An arginine on a surface helix of the phosphohistidine phosphatase SixA, from an unclassified Oleiphilus, offers a binder two things: a positive tip to pair with and a long, greasy stem to lean against. It anchors one side of the site for this 66-residue minibinder. Every structure and outcome here is a model's prediction, plausible but untested.

Target: MIDLFLCRHGEASFDAPSDRQRPLTDAGTAKTKETILRLSKMNMSVSDIWCSDLMRAQQTAQLFSSEYSLIVEEQTFLRPDSDPERATRKLNLLRDDQTLLIVAHMPLLGELVSLLTEGHPYTSYPFQTSELVHLRGEVIASGMCDIVPV

Starting binder: QLFFYAAKDLSPSERREVVRMIREAKANGLLADDDDEDAGRDAYAAVARNIARFLRQKARRRRDWW

Here is the predicted structure of the unmutated complex.
Amino acid sequence: MIDLFLCRHGEASFDAPSDRQRPLTDAGTAKTKETILRLSKMNMSVSDIWCSDLMRAQQTAQLFSSEYSLIVEEQTFLRPDSDPERATRKLNLLRDDQTLLIVAHMPLLGELVSLLTEGHPYTSYPFQTSELVHLRGEVIASGMCDIVPV
Amino acid sequence: QLFFYAAKDLSPSERREVVRMIREAKANGLLADDDDEDAGRDAYAAVARNIARFLRQKARRRRDWW
């Protein structure tokens, strides 16, 4: 079984020069630290962290990275409006010894959960900011995953 | 045409075969992360078509047993 974690970035400020540069709020940082604590209690080793190239996702991913001493990899296919089928093709290549955490955005994350669990992107999971969703499958592929209650 | 099958809707034998097909495709490099996105999309679509064909044949056989 392969474990995949999906996290929506923390609450971000609109006081920024552009959408791309919106930073986390103090509340978003605090809520993300609560999410990190919950993940640490699940007795699983996260081996890889991917995030989008937007500041709020980078900052959220950096909080996880600091806690687990991991390197964050930025991926352009994790932008808010990216095609979830492209992300799925990348995820098809996960090794059995990888436990990946993705930090990204709505609508992409909601569509990705639907695609991986239902085989289509149309029933979007309604991520809250800093929310962690745990998926598990024998393979990470369209329709082949289940949501694991956290 | 989009393929709408989920593991929760498959029989245990169908699920095992779909997992086997995906693992075989991965082992044979048919799901490789290619710098050419068009080539990667085409290879993925071929695997998806084979899975869809298998599942349609199984669904037809289940209907024929009635």
């Amino acid at each position: 079984m392969i474990d995949l974690f999906l996290c929506r970035h923390g609450e971000a400020s609109f006081d920024a020069p552009s959408d791309r540069q919106r930073p986390l709020t103090d509340a978003g940082t605090a809520k993300t630290k609560e999410t990190i604590l919950r993940l640490s209690k699940m007795n699983m080793s996260v081996s890889d962290i991917w995030c989008s190239d937007l500041m709020r996702a980078q900052q959220t991913a950096q909080l996880f990275s600091s806690e687990y001493s991991l390197i964050v990899e930025e991926q352009t296919f994790l932008r808010p409006d990216s095609d979830p089928e492209r992300a799925t093709r990348k995820l098809n290549l996960l090794r059995d010894d990888q436990t990946l955490l993705i930090v990204a955005h709505m609508p992409l994350l909601g569509e990705l959960v639907s695609l991986l669990t239902e085989g289509h992107p149309y029933t979007s999971y309604p991520f809250q900011t800093s929310e962690l969703v745990h998926l598990r499958g024998e393979v990470i592929a369209s329709g082949m995953c289940d949501i694991v209650p956290v | 045409q989009l393929f709408f099958y989920a593991a929760k809707d498959l029989s245990p034998s169908e699920r095992r075969e779909v997992v086997r097909m995906i693992r075989e495709a991965k082992a044979n490099g048919l799901l490789a992360d290619d710098d050419d996105e068009d080539a990667g999309r085409d290879a993925y679509a071929a695997v998806a078509r084979n899975i869809a064909r298998f599942l349609r044949q199984k669904a037809r056989r289940r209907r024929d047993w009635w």

That arginine is the target's Arg89, and it faces the binder's helix 2. Helix 1 lies along the target's Glu138 and Val139, while the binder's N-terminal loop runs past the target's Glu118 and Met144. Residues numbered above 66 always belong to the target. Each mutant is compared with the template, the best design so far.

## Mutant 1: F4L and V19E

Phe4, in the binder's N-terminal loop, rests against the target's Gly119, His120 and Tyr122. Val19, on helix 1, touches Glu138. With F4L and V19E in place, the binder is predicted to fall far short of the template, and the model cannot place it reliably. Losing the ring may hurt, as may putting one glutamate beside another.

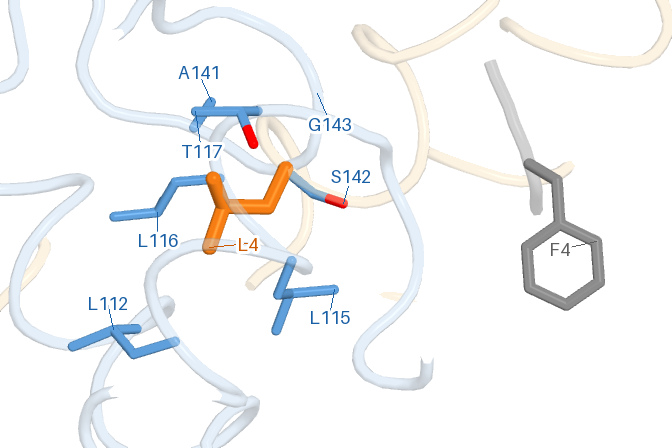
F4L overlaid on the template's pose near target Leu115, Thr117 and Ser142, with the old side chain gray, the new one orange and target residues blue. In every panel, a dashed line is a polar contact in that particular model; the text goes by what most predictions agree on, which may be fewer bonds.

## Mutant 2: Y5A and L31M

Both binder residues sit in loops, Tyr5 grazing the target around Glu118 and Ser142, and Leu31 grazing Asn92 and Leu93. After Y5A and L31M, predicted affinity is lower. Met31 settles against Asn92, but neighboring Phe4 leaves His120 and Tyr122. The tyrosine may help position the N-terminal loop.

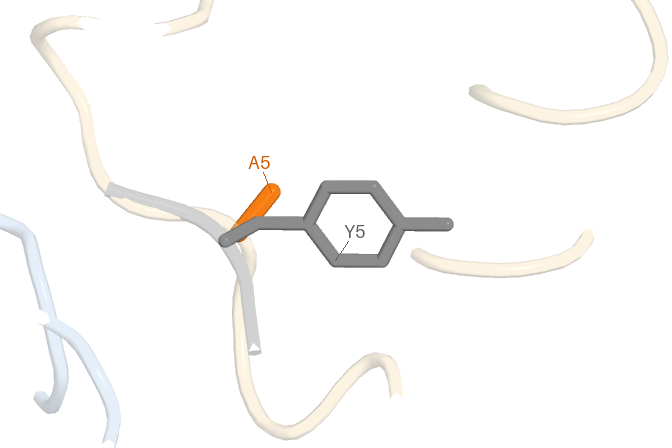
Y5A, with no target residue close enough to be drawn.

## Mutant 3: F4H and G40A

The binder's Phe4 lies against the target's Gly119, His120 and Tyr122, while Gly40 on helix 2 only brushes Arg89. The predicted effect of F4H and G40A on binding is an improvement. His4 stays against Gly119 and His120 and adds a hydrogen bond to the Gly119 backbone, which phenylalanine's ring cannot make. Ala40 gains no contact but may steady the helix. Either could be responsible, and both enter the template.

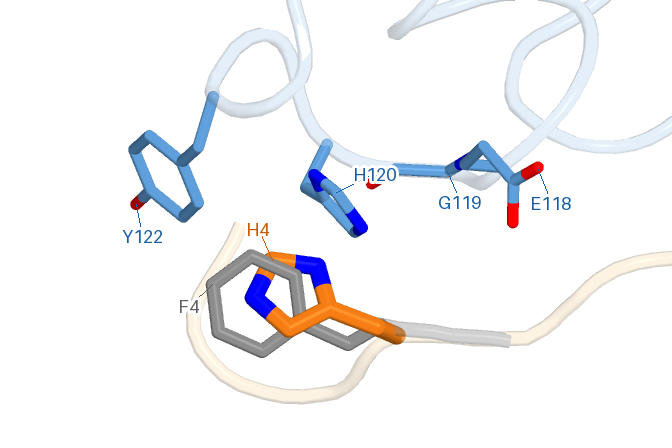
F4H beside target Glu118, Gly119, His120 and Tyr122.

## Mutant 4: R15K, V18M, L31Y and A40V

On helix 1, the binder's Arg15 forms a salt bridge with the target's Glu138, and Val18 touches Met144. Leu31 and Ala40 skim Leu93 and Arg89, respectively. Try R15K, V18M, L31Y and A40V, and modelled binding drops sharply. Lys15 and Met18 both lie against Met144, Tyr31 against Asn92 and Leu93, and Val40 against Arg89. The added packing apparently cannot offset losing the salt bridge and His4's hold on Gly119.

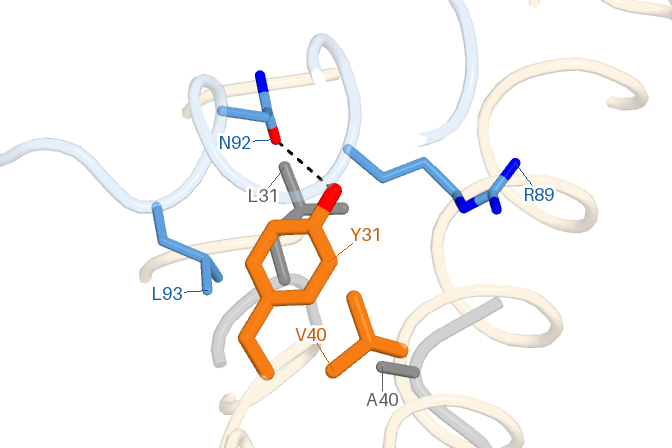
L31Y and A40V near target Arg89, Asn92 and Leu93, with the old binder overlaid on the new pose.

## Mutant 5: R15Q, I22V, D33L and E37Y

Three of these binder residues form salt bridges: Arg15 with the target's Glu138, loop residue Asp33 with Lys90, and Glu37 on helix 2 with Arg86 and Arg89. Ile22, on helix 1, touches Val139. Carrying R15Q, I22V, D33L and E37Y, the binder is expected to underperform the template badly. No dependable pose emerges, plausibly because so much charge pairing disappears at once.

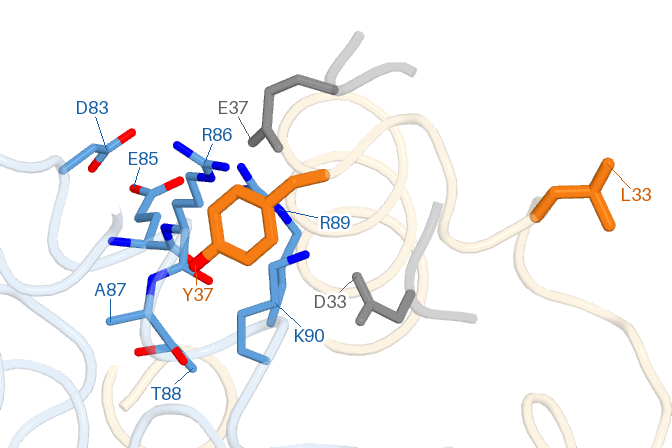
E37Y and D33L overlaid on the template's pose near target Arg86, Arg89 and Lys90.

## Mutant 6: A6S and D9H

In the binder's N-terminal loop, Ala6 touches the target's Glu118, and Asp9 has no lasting contact. After A6S and D9H, computed affinity is lower. Ser6 keeps Glu118 and hydrogen-bonds to the Thr117 backbone, while His9 finds no partner. However, the binder's His4 slips off Gly119 and His120, and Tyr5 off Met144, suggesting that one of the substitutions unsettles the loop.

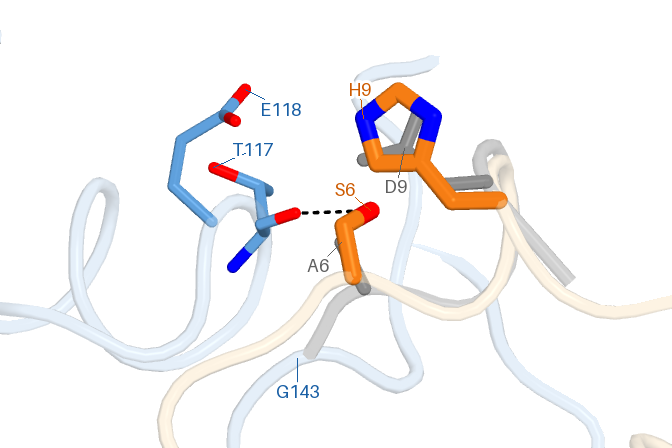
A6S and D9H with target Thr117, Glu118 and Gly143.

## Mutant 7: H4Y, A6H, I22Y and K26M

The binder's His4 hydrogen-bonds to the target's Gly119, and Ala6 touches Glu118. On helix 1, Ile22 meets Val139, while Lys26 lies against Leu93 and bonds to the backbone of Asn92 and Leu94. The modelled effect of H4Y, A6H, I22Y and K26M is a large reduction in binding. Tyr4 swaps Gly119 for a hydrogen bond to Glu85, and His6 hardly reaches Glu118. Tyr22 spreads onto Ala141, and Met26 keeps only Leu93. The larger rings may pull the loop out of place.

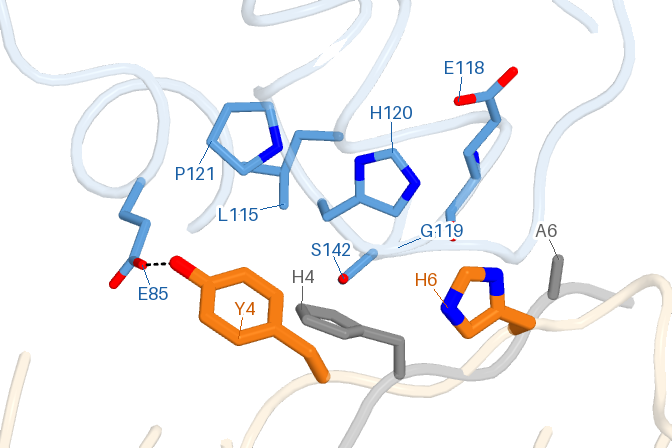
H4Y and A6H near target Glu85, Glu118, Gly119 and His120.

## Mutant 8: R15V and R23M

Both binder arginines reach from helix 1 to the target's Glu138, Arg15 through a salt bridge and Arg23 through a hydrogen bond to its backbone. Swap in R15V and R23M, and predicted binding plunges, leaving no trustworthy pose. Neither hydrophobic side chain can supply those polar bonds, so helix 1 probably loses an anchor.

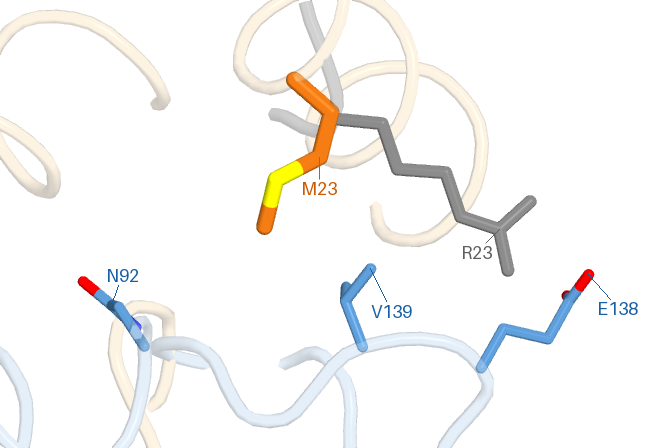
R23M overlaid on the template's pose near target Asn92, Glu138 and Val139.

## Mutant 9: A6Q, V19I, A40F and R41E

The binder's Ala6 touches the target's Glu118, and Val19 touches Glu138. On helix 2, Ala40 brushes Arg89 and Arg41 lies against it. With A6Q, V19I, A40F and R41E, the binder is predicted to trail the template by a wide margin.

Some new contacts look attractive: Glu41 forms a salt bridge with Arg89, Phe40 covers Arg89, Lys90 and Leu93, and Ile19 adds Val139 and Met144. But the pose shifts, Gln6 loses contact, and the binder's Ala7 gives up its backbone hydrogen bond to Gly143. Local gains seem to come at the expense of the overall fit.

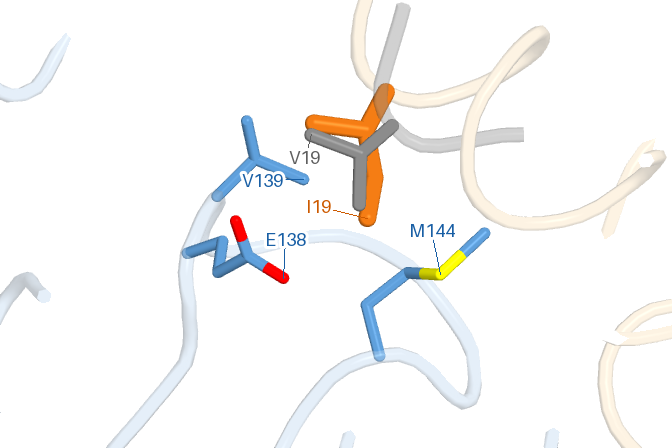
V19I with target Glu138, Val139 and Met144.

## Mutant 10: I22K and A40W

The binder's Ile22 makes a hydrophobic contact with the target's Val139, and Ala40 sits just within reach of Arg89. After I22K and A40W, expected affinity is far lower, and the model finds no convincing placement. A charge against valine is a likely cost, and tryptophan may crowd the arginine.

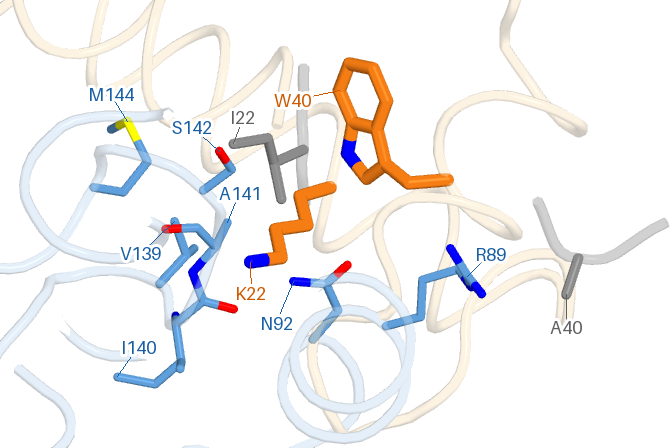
I22K and A40W overlaid on the template's pose near target Arg89, Val139 and Ala141.

## Mutant 11: K26V and A45Y

The binder's Lys26 touches the target's Leu93 and hydrogen-bonds to the backbone on either side of it. Ala45, on helix 2, makes no steady contact. The computed effect of K26V and A45Y is better binding. Val26 gives up the hydrogen bonds but keeps Leu93, a natural partner for a hydrophobic side chain. Tyr45 is long enough to hydrogen-bond with Glu85, and the binder's Val19 picks up Val139. The new reach to Glu85 may explain the gain, though neither substitution is tested alone. Both join the template.

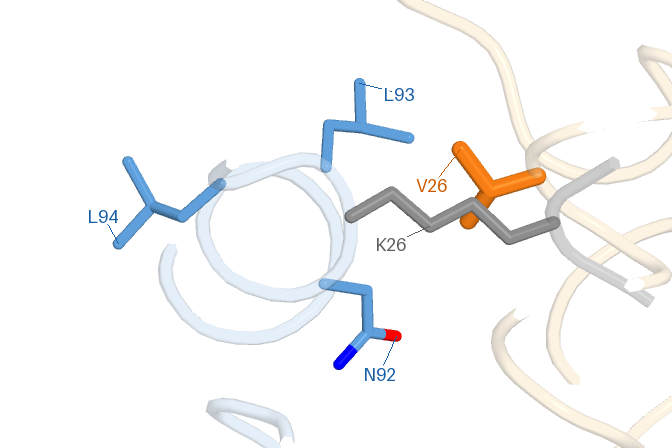
K26V beside target Asn92, Leu93 and Leu94.

## Mutant 12: V26K and A40I

The binder's Val26 now rests on the target's Leu93, and Ala40 still skims Arg89. Try V26K and A40I, and binding falls steeply in the model. Lys26 recovers its hydrogen bonds and Ile40 presses against Arg89, but the binder's Arg23 and Glu37 lose their packing with Val139 and Arg86. Since earlier templates tolerate lysine, suspicion falls on isoleucine, whose branched bulk may wedge the surfaces apart.

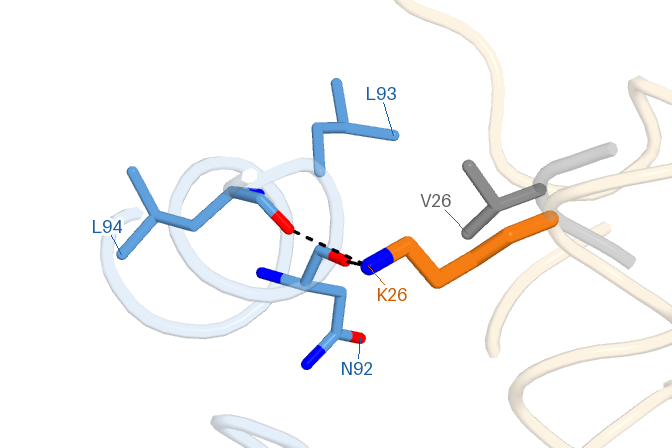
V26K beside target Asn92, Leu93 and Leu94.

## Mutant 13: A6S, K8R, D34T and N50A

The binder's Ala6 touches the target's Glu118, and loop residue Asp34 grazes Lys90. Lys8 in the N-terminal loop and Asn50 on helix 2 have no stable partners. With A6S, K8R, D34T and N50A in place, the binder is predicted to outperform the template. Ser6 again bonds to the Thr117 backbone, and the backbone of Thr34 hydrogen-bonds to Lys90. Arg8 just reaches Asp146, while Ala50 stays clear of the target.

The new hydrogen bonds plausibly help, but A6S also appears in mutant 6, so its value may depend on its company. All four substitutions carry forward.

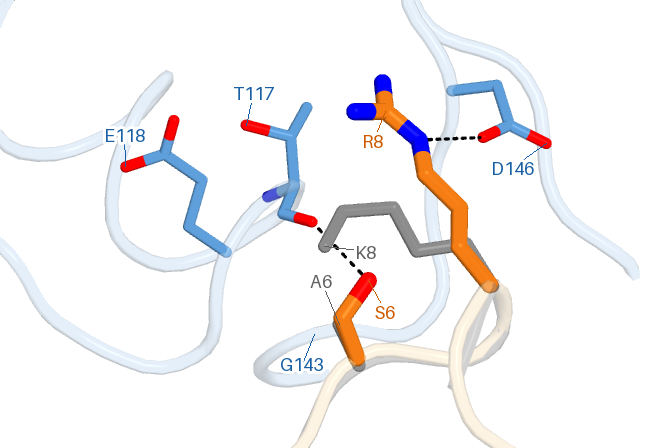
A6S and K8R with target Thr117, Glu118, Gly143 and Asp146.

## Mutant 14: V18A, A32G, E37S and Y44A

The binder's Val18 touches the target's Met144, and loop residue Ala32 brushes Leu93. On helix 2, Glu37 pairs with Arg86 and Arg89, and Tyr44 lies across Glu85 and Arg89. After V18A, A32G, E37S and Y44A, predicted affinity is much lower. Ala18 keeps Met144 and Gly32 gains a backbone bond to Arg89, but Ser37 loses contact and Ala44 retains only Arg89. The binder's bonds to Lys90 and Glu85 also vanish, suggesting that its grip on this target helix loosens broadly.

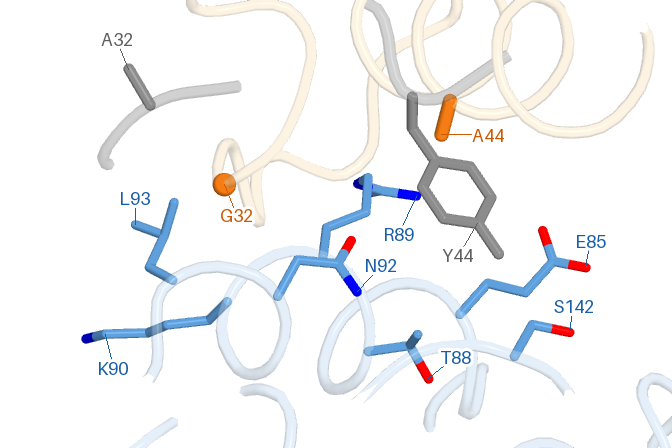
Y44A and A32G near target Glu85, Arg89, Lys90 and Leu93.

## Mutant 15: A52I and R60A

Ala52 and Arg60 lie farther along the binder's helix 2, and neither holds a contact with the target. The predicted effect of A52I and R60A is a large loss of binding. The new residues stay off the target too, so contacts do not explain the result. A change in the binder's own fold is one possibility.

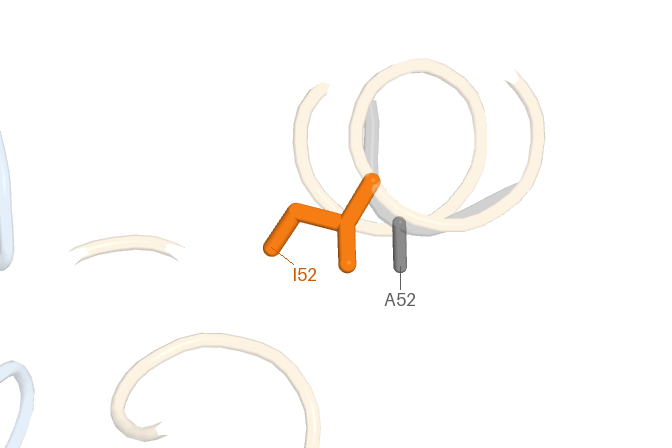
A52I with the old binder overlaid on the new pose and no target residue near enough to draw.

## Mutant 16: H4W, S6Q, R23I and Y44R

The binder's His4 now rests on the target's His120 and Tyr122, and Ser6 bonds to Thr117. Arg23 holds Asp96 and the Glu138 backbone, while Tyr44 covers Glu85 and Arg89. Introduce H4W, S6Q, R23I and Y44R, and modelled binding collapses, with no reliable pose. The loop may lack room for bigger residues, isoleucine cannot replace Arg23's polar bonds, and Arg44 would face a like charge in Arg89.

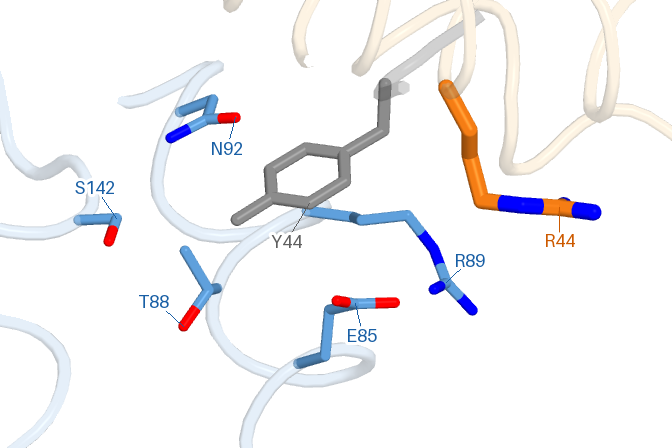
Y44R overlaid on the template's pose near target Glu85, Arg89 and Asn92.

## Mutant 17: R15Y, L31Y, A32F and D33R

By now the binder's Arg15 only grazes the target's Glu138, Met144 and Asp146. Leu31 and Ala32 skim Leu93, and Asp33 forms a salt bridge with Lys90. With R15Y, L31Y, A32F and D33R, the binder is expected to do far worse than the template, and its placement becomes uncertain. Arg33 would repel Lys90, and adjacent aromatic rings may overfill the loop.

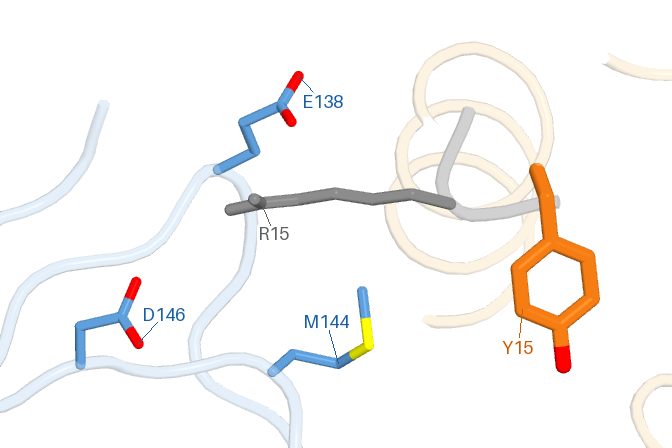
R15Y overlaid on the template's pose near target Glu138, Met144 and Asp146.

## What this target wants

The best design is mutant 13, which carries F4H, A6S, K8R, K26V, D34T, G40A, A45Y and N50A. It has a confidently modelled interface and is predicted to bind far better than the starting design.

Final binder: QLFHYSARDLSPSERREVVRMIREAVANGLLADTDDEDAARDAYYAVARAIARFLRQKARRRRDWW

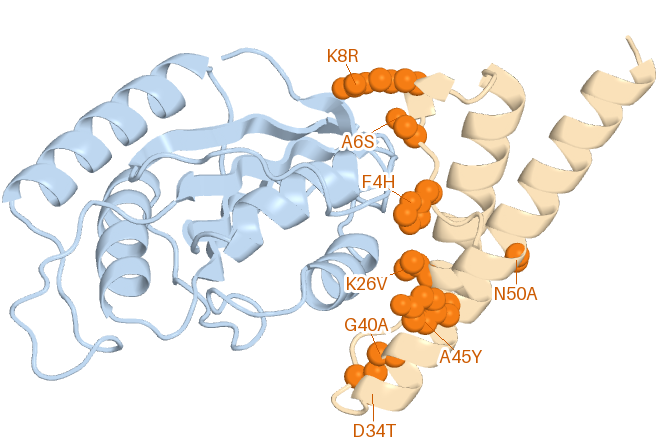
The final complex, with the target pale blue, the binder pale orange and side chains that differ from the start shown as orange spheres.

Every mutant combines substitutions, so these preferences are inferences. Along the target helix bearing Arg89, the predictions favor acids at binder positions 33 and 37, pairing with Lys90, Arg86 and Arg89. They also favor tyrosines at 44 and 45, one lying across Arg89 and Glu85 and the other hydrogen-bonding to Glu85.

On helix 1, they favor compact hydrophobic side chains at 18, 19, 22 and 26, facing the target's Met144, Val139 and Leu93. Arginine suits position 23, where it reaches Asp96 and Glu138. Arg15 looks worth keeping too, although its final contacts are light.

In the N-terminal loop, they favor histidine at 4 against the target's His120 and Tyr122, tyrosine at 5 against Met144, and a small residue at 6, leaving the backbone of Ala7 bonded to Gly143.

The predictions argue against anything larger than alanine at 40, bulky residues at 6, and removing or reversing the charges at 23, 33 and 37. Extra contacts appear to be worth little when they displace these anchors.